The binder covers a mixed surface on its target, the toxin SymE-like domain-containing protein from Enterobacterales: a helix bearing hydrophobic side chains, neighboring strands with an exposed tryptophan, and an acidic loop. The binder is a nanobody, numbered sequentially along its chain rather than by an antibody scheme. All structures and binding effects described here come from computational prediction, not from the bench.

Target sequence: MSIQAAFYQGELPALTLTGRELAQAGFTANTLFRISLYRNGLILTRLDEDTDIAALLAELDGHDREGADWIRENGELYLAGDWLTRSGLPGQSLNIELLPGKIIIIRAEVGTMLA

Starting nanobody: QVQLQESGGGLVQAGGSLRLSCAASGSAYFPLSSDWDRQAPGKQRELVATIYYNGRTKYADSVKGRFTISRDNAKNTVYLQMNSLKPEDTAVYYCNARYLRYGGYVERYWGQGTQVTVSS

Backbone model:
């Protein structure tokens, strides 16, 4: 059993993460998570009820490197739009690391594997 | 599309109370924040009260202890209970809310406003 990632190519690209490991890492249906651009990839951070929402909103206003979204009702983690394009991930092999309350998504190293 | 509708404004004597309501429609999720702002004639709009998704609140100093923001999630409605009203509370009161939109960004929506007039 493993996390699955699926790209969708519409007007803007989309990426869906699914799998049992998502909930085990704390990304359960209807929870809020932060999206952060990081070094040709994304860091996703689960947010809880103690999150300082005022601070979150201040970071989301006017920032183009931070976003937020909900885990969908069906348990899917859905990423779309400019965040995904700017991450450099569409069209790449992905390395997905799951940690408690955190998901790190980067492209797989091309220079060492593909060359 | 999110729509916000205020109600509950009116004329009240100083020392009296009013309760404003802001009913929301058009979203499957609650907003990250809901605000009440007010604007008196010839003045800039000012923030009165905020309630955040996690239930925390904050208030302008001029209304602390007199006004209470709350919400009823089942009705998708945010309230402003206004007690001990003063003539300087006279204004058009606007609700507004910040929602997550597709693609992970935040958008703010406004109601059309409700008049509160406090006579001395």
């Amino acid at each position: 059993m493993s996390i699955q990632a699926a790209f969708y190519q519409g007007e803007l690209p989309a990426l869906t993460l699914t799998g049992r490991e998502l909930a085990q890492a704390g990304f359960t249906a209807n929870t809020l998570f932060r999206i952060s651009l990081y070094r040709n990839g994304l860091i996703l951070t689960r947010l809880d009820e103690d999150t300082d929402i005022a601070a979150l909103l201040a970071e989301l206003d006017g920032h183009d490197r931070e976003g937020a979204d909900w885990i969908r009702e069906n348990g899917e983690l859905y990423l779309a739009g400019d965040w995904l394009t700017r991450s450099g991930l569409p069209g790449q092999s992905l390395n997905i690391e799951l940690l408690p309350g955190k998901i790190i998504i980067i492209r797989a190293e091309v220079g060492t594997m593909l060359a | 599309q999110v729509q916000l509708q205020e109600s509950g404004g009116g004329l009240v004597q100083a020392g009296g109370s009013l309760r404003l309501s802001c009913a929301a429609s058009g979203s499957a999720y609650f907003p990250l924040s809901s605000d009440w702002d007010r604007q008196a004639p010839g003045k800039q709009r000012e923030l009165v009260a905020t309630i955040y998704y996690n239930g925390r609140t904050k208030y302008a100093d001029s209304v602390k202890g007199r006004f209470t923001i709350s919400r009823d999630n089942a009705k998708n409605t945010v309230y402003l209970q206004m007690n001990s009203l003063k003539p300087e509370d006279t204004a058009v009161y606007y609700c507004n809310a910040r929602y997550l939109r597709y693609g992970g960004y935040v958008e703010r929506y406004w109601g059309q406003g409700t008049q509160v007039t406090v006579s001395s």

At the start, the nanobody's CDR1 and CDR2 loops meet the target's Trp70 and its helix around Ile53 and Leu57. CDR3 reaches the target's Ala68 and Trp83 and forms a salt bridge with its Asp61. Each variant makes changes to the running best nanobody and is compared with it.

## Variant 1

With methionine in place of Phe30, lysine in place of Leu32 and isoleucine in place of Leu100, the nanobody is a far poorer predicted binder. It cannot be placed reliably, so its contacts are unknown. The binder's Leu32 had rested against the target's Leu32, Leu57 and Trp70, and a charge in that greasy patch is a plausible cost.

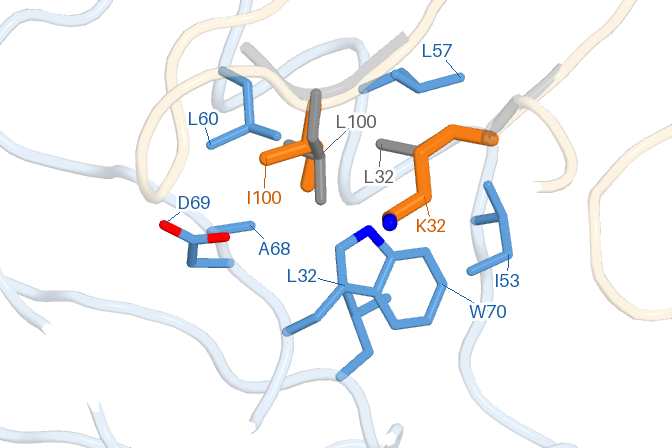
Lysine in place of Leu32 and isoleucine in place of Leu100, overlaid on the earlier pose near the target's Leu57 and Trp70, with old side chains gray, new ones orange and target residues blue. Throughout, dashed lines are the polar contacts of just the one model drawn; the description keeps to bonds found in a majority of the models.

## Variant 2

Tyrosine in place of Asn54 and glycine in place of Tyr102 are together expected to enhance affinity. Asn54 hydrogen-bonded to the target's backbone at Glu49 and Thr51. The tyrosine bonds to the backbone of Asp48 instead and spreads over the loop, adding surface contact that may explain the gain. Gly102 gives up contact with the target's Ala80, while the binder's Tyr105 now meets the target's Trp83. Both changes enter the running best.

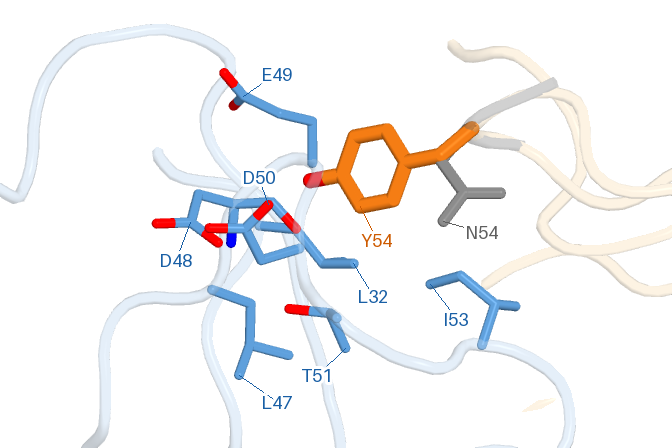
Tyrosine in place of Asn54, beside the target's Asp48, Glu49, Thr51 and Ile53.

## Variant 3

Asparagine in place of Tyr54, with tyrosine in place of Val106, is computed to be unfavorable. Asn54 only grazes the target loop that the ring covered. Tyr106 keeps contact with the target's Leu60 and adds a hydrogen bond to Asp61, apparently too little to compensate.

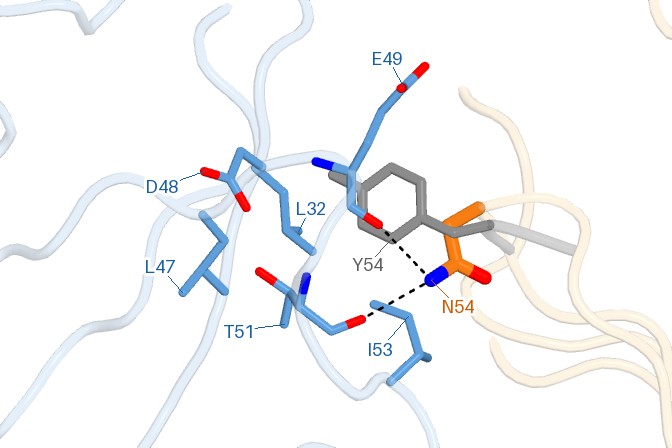
Asparagine in place of Tyr54, near the target's Glu49, Thr51 and Ile53.

## Variant 4

Serine in place of Gly102, histidine in place of Tyr105 and glutamine in place of Val106 make a poorer predicted binder. Ser102 finds no lasting partner, and His105 only brushes the target's Asp82 and Trp83, where tyrosine lay snugly. Gln106 hydrogen-bonds to the target's Asp61, but CDR2 contacts also rearrange, leaving the cause unclear.

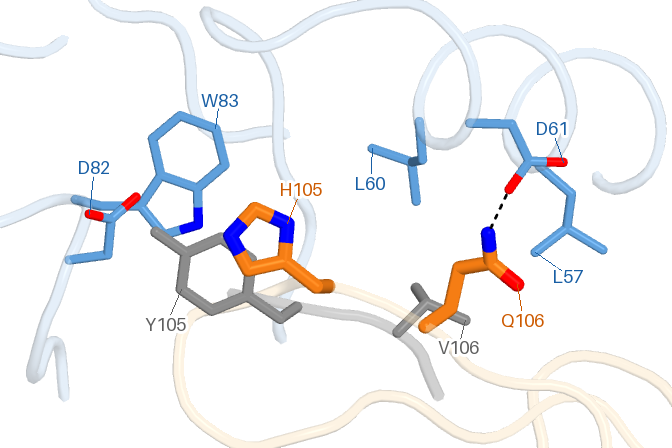
Histidine in place of Tyr105 and glutamine in place of Val106, with the target's Leu60, Asp61, Asp82 and Trp83.

## Variant 5

Glutamate in place of Tyr54 and threonine in place of Arg98 are expected to reduce affinity. Glu54 brings a negative charge close to the target's Asp52. Thr98 loses both the salt bridge to the target's Asp61 and the contact with Leu57. Either change could hurt on this acidic surface.

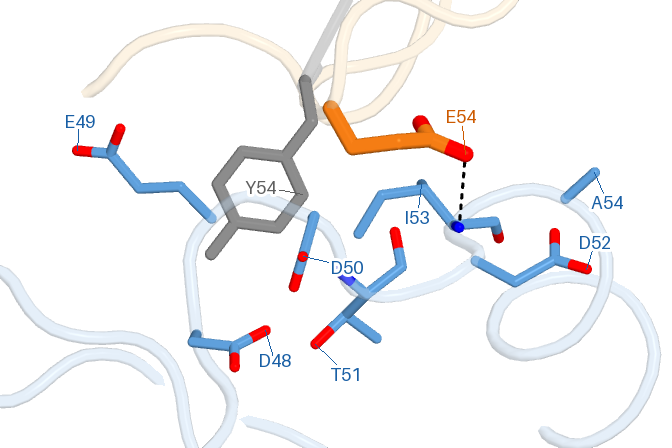
Glutamate in place of Tyr54, near the target's Thr51, Asp52 and Ile53.

## Variant 6

A far poorer predicted binder results from serine in place of Tyr29, glycine in place of Tyr54 and lysine in place of Gly102. None of the new residues holds a steady contact. Losing the rings that met the target's Trp70 and its acidic loop probably weakens both sites at once.

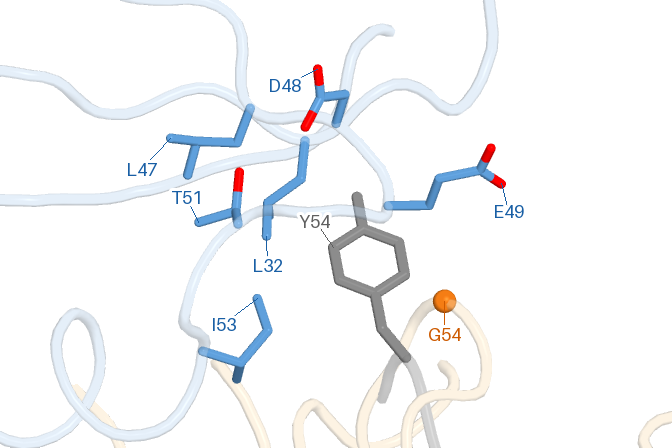
Glycine in place of Tyr54, facing the target's Asp48, Glu49, Thr51 and Ile53.

## Variant 7

Valine in place of Leu32, methionine in place of Tyr52 and aspartate in place of Gly104 are computed to be strongly unfavorable. No trustworthy binding mode emerges. The first two changes alter side chains that met the target's Leu57, and the third adds a charge where glycine paired with the backbone of the target's Ala68.

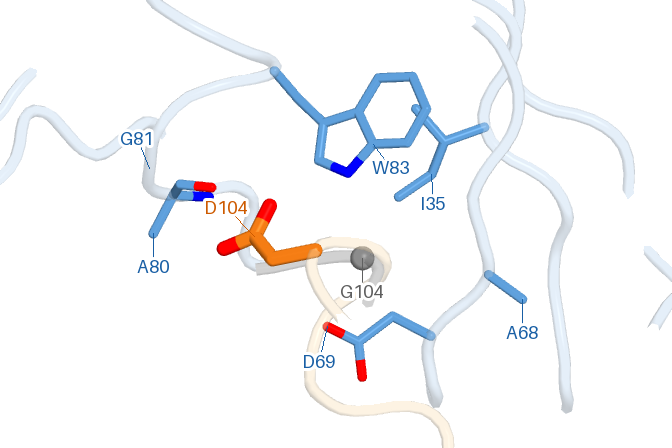
Aspartate in place of Gly104, overlaid on the earlier pose near the target's Ile35, Ala68 and Trp83.

## Variant 8

Tryptophan in place of Tyr53 and asparagine in place of Gly104 are expected to reduce affinity sharply. Again the placement is uncertain. The larger ring may crowd the target's Trp70, which Tyr53 contacted, or a polar side chain may be unwelcome at position 104.

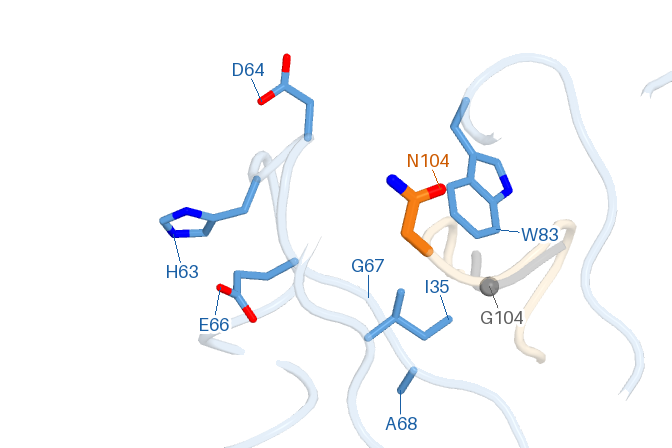
Asparagine in place of Gly104, with the target's Ile35, Ala68 and Trp83.

## Variant 9

This variant has leucine in place of Tyr29, phenylalanine in place of Leu32 and glutamine in place of Tyr53, and it is a much poorer predicted binder. Its position on the target is unresolved. Both tyrosines had leaned on the target's Trp70, so lost aromatic contact is one candidate cause, and extra bulk at binder position 32 is another.

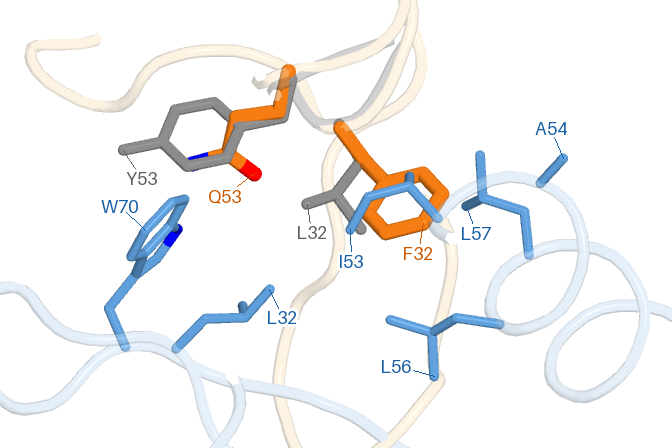
Phenylalanine in place of Leu32 and glutamine in place of Tyr53, overlaid on the earlier pose near the target's Leu32, Leu57 and Trp70.

## Variant 10

Serine in place of Ala28, phenylalanine in place of Gly104 and leucine in place of Val106 are computed to be favorable. Position 28 stays out of contact. Phe104 nestles among the target's Ile35, Leu37, Trp83 and the stretch from Asp64 to Gly67, while the backbone bond to Ala68 passes to the binder's Gly103. Leu106 reaches the target's Leu57 as well as Leu60. Added hydrophobic burial probably explains the gain, and all three changes join the running best.

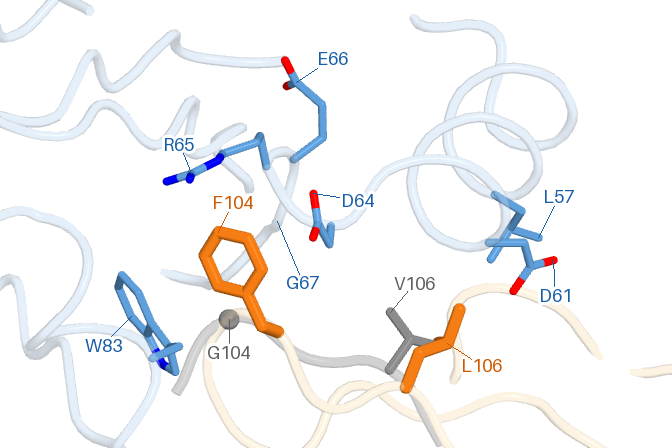
Phenylalanine in place of Gly104 and leucine in place of Val106, with the target's Leu57, Asp64 to Gly67 and Trp83.

## Variant 11

Histidine in place of Phe30, arginine in place of Tyr52 and phenylalanine in place of Tyr53 give a poorer predicted binder. His30 settles against the target's Trp70, but Phe53 lacks the hydroxyl to hydrogen-bond with that residue. Arg52 keeps the target's Ile53 while losing Ala54 and Leu57, suggesting that a ring suits this helix better.

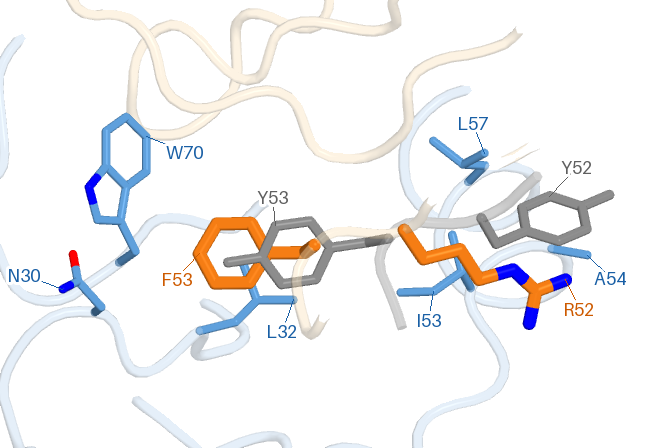
Phenylalanine in place of Tyr53 and arginine in place of Tyr52, near the target's Ile53, Leu57 and Trp70.

## Variant 12

Phenylalanine in place of Tyr53, paired with arginine in place of Gly103, is expected to reduce affinity greatly. The hydrogen bond to the target's Trp70 disappears again. Arg103 gains a salt bridge with the target's Asp69 and touches Ile35 and Trp83, but sits near the like-charged Arg72. Repulsion or crowding may outweigh its new contacts.

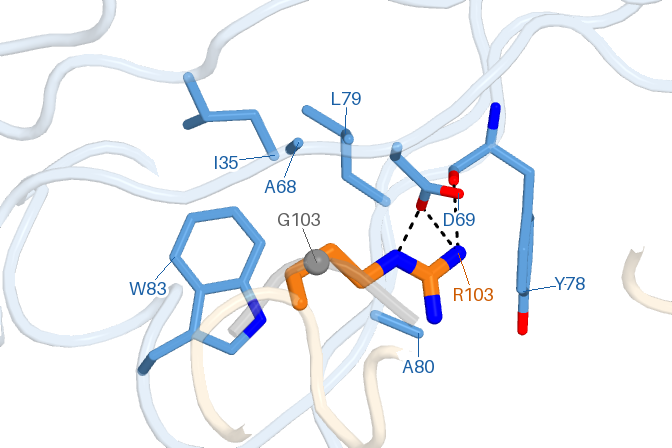
Arginine in place of Gly103, among the target's Ile35, Asp69 and Trp83.

## Variant 13

Methionine in place of Tyr54, aspartate in place of Leu100 and leucine in place of Tyr105 are computed to be highly unfavorable. The modelled complex is too uncertain to interpret. Both tyrosines had made hydrogen bonds, and Leu100 lay on the target's Ala68 and Trp70, where a carboxylate would probably fit badly.

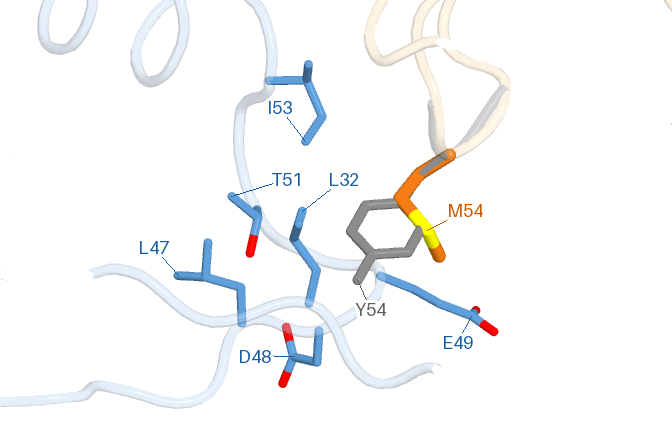
Methionine in place of Tyr54, overlaid on the earlier pose near the target's Leu47, Asp48 and Glu49.

## Variant 14

With leucine in place of Tyr52, serine in place of Tyr53 and arginine in place of Tyr54, the variant is a far poorer predicted binder. Leu52 falls short of the target's Leu57, and Ser53 lets go of the target's Leu32 and Trp70. Arg54 hydrogen-bonds to the acidic loop's backbone but covers less of it. Polar bonds seem not to replace the lost aromatic surface.

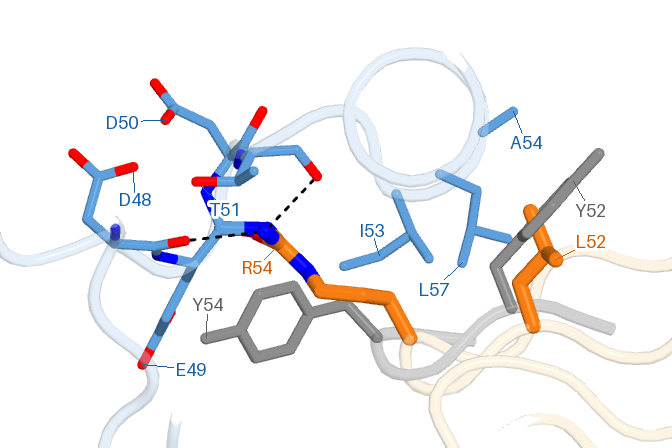
Arginine in place of Tyr54 and leucine in place of Tyr52, with the target's Asp48, Glu49, Ile53 and Ala54.

## Variant 15

Asparagine in place of Tyr54 and glycine in place of Phe104 are expected to reduce affinity. Both restore starting residues. Asn54 bonds to the backbone of the target's Thr51, and Gly104 to that of Ala68, but the broad contacts of both rings are gone.

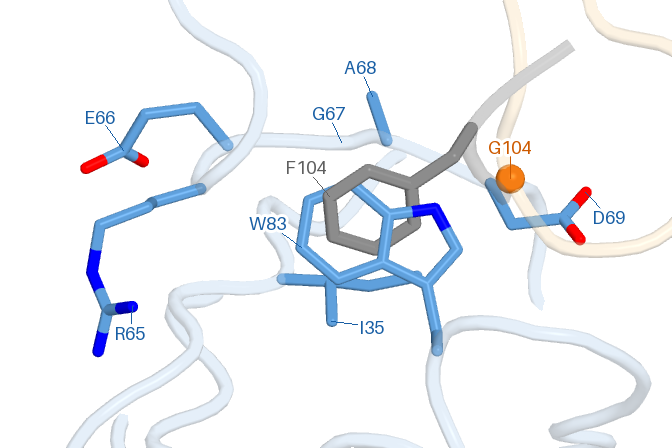
Glycine in place of Phe104, near the target's Ile35, Ala68 and Trp83.

## Variant 16

Glycine in place of Phe30 and glycine in place of Phe104 are computed to be unfavorable. Position 30 only skims the target's Trp70 either way, whereas Gly104 vacates the pocket beside the target's Ile35 and Trp83. That vacancy is the likelier cause.

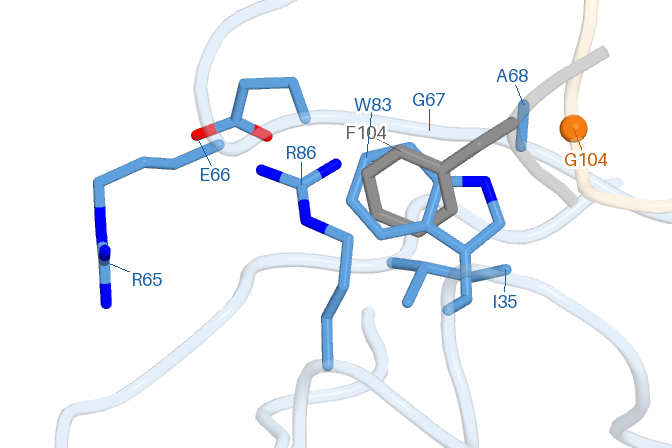
Glycine in place of Phe104, with the target's Ile35, Gly67, Ala68 and Trp83.

## Variant 17

Leucine in place of Phe30, threonine in place of Ser34 and lysine in place of Arg56 make a better predicted binder. Leu30 and Thr34 have no stable target contact, and Lys56 only brushes the target's Glu49, Asp50 and Thr51. These contacts do not explain the gain. All three changes carry forward into the running best.

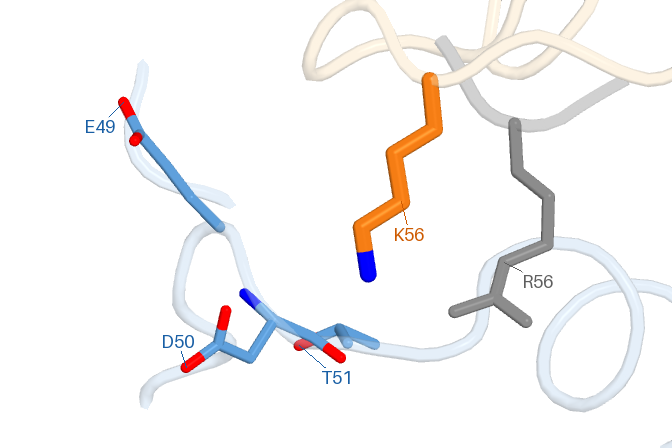
Lysine in place of Arg56, near the target's Glu49, Asp50 and Thr51.

## Variant 18

Lysine in place of Tyr29, alanine in place of Gly103 and isoleucine in place of Leu106 are expected to reduce affinity. Each keeps its predecessor's partners, and Ala103 also meets the target's Trp83. However, the binder's Arg98 loses its salt bridge and Gly102 its backbone bond to Trp83, which suggests that CDR3 is subtly displaced.

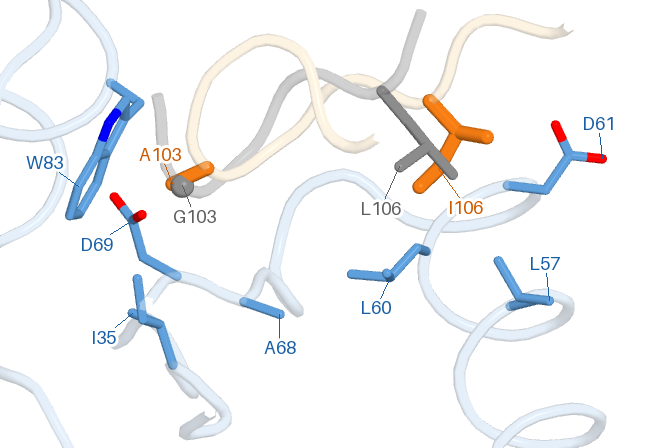
Alanine in place of Gly103 and isoleucine in place of Leu106, with the target's Leu57, Leu60, Ala68 and Trp83.

## Variant 19

Threonine in place of Ser33, asparagine in place of Tyr54 and glycine in place of Phe104 yield a much poorer predicted binder. Thr33 and Asn54 touch the target's helix only lightly, and Gly104 trades the pocket for a backbone bond to the target's Glu66. The whole nanobody shifts, perhaps because two aromatic anchors are missing.

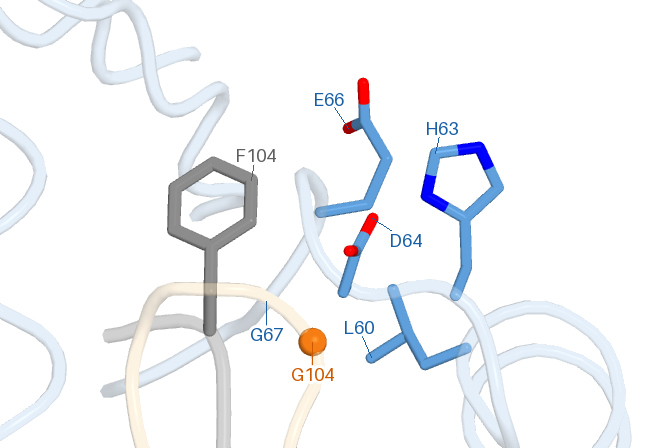
Glycine in place of Phe104, with the old binder overlaid on the new pose near the target's Asp64, Glu66 and Gly67.

## What this target wants

The overall best is variant 17, a far better predicted binder than the start, with a confidently modelled interface. It carries Ser28, Leu30, Thr34, Tyr54, Lys56, Gly102, Phe104 and Leu106.

Final nanobody: QVQLQESGGGLVQAGGSLRLSCAASGSSYLPLSTDWDRQAPGKQRELVATIYYYGKTKYADSVKGRFTISRDNAKNTVYLQMNSLKPEDTAVYYCNARYLRGGFYLERYWGQGTQVTVSS

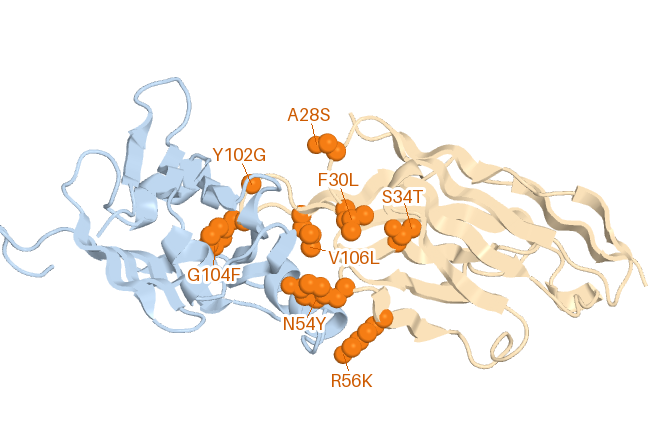
The final complex, with the target pale blue, the binder pale orange and side chains that differ from the start as orange spheres.

Changes always came in groups, so each position's role is an inference. The predictions favor two aromatic anchors: tyrosine at binder position 54, covering the target's loop from Leu47 to Glu49 and bonding to its backbone, and phenylalanine at 104, filling the pocket by the target's Ile35, Leu37 and Trp83.

Between them, the predictions favor tyrosines at binder positions 29, 52 and 53 and leucines at 32, 100 and 106, covering the target's hydrophobic helix face, Leu32 and Trp70. They also favor arginine at 98, paired with the target's Asp61, and glycines at 102 and 103, whose backbones bond to the target's Trp83 and Ala68.

Avoid shrinking the aromatic anchors, adding charges to the hydrophobic patch, placing acids near the acidic loop or enlarging those glycines. In these models, an extra hydrogen bond or salt bridge rarely appears to repay lost hydrophobic contact.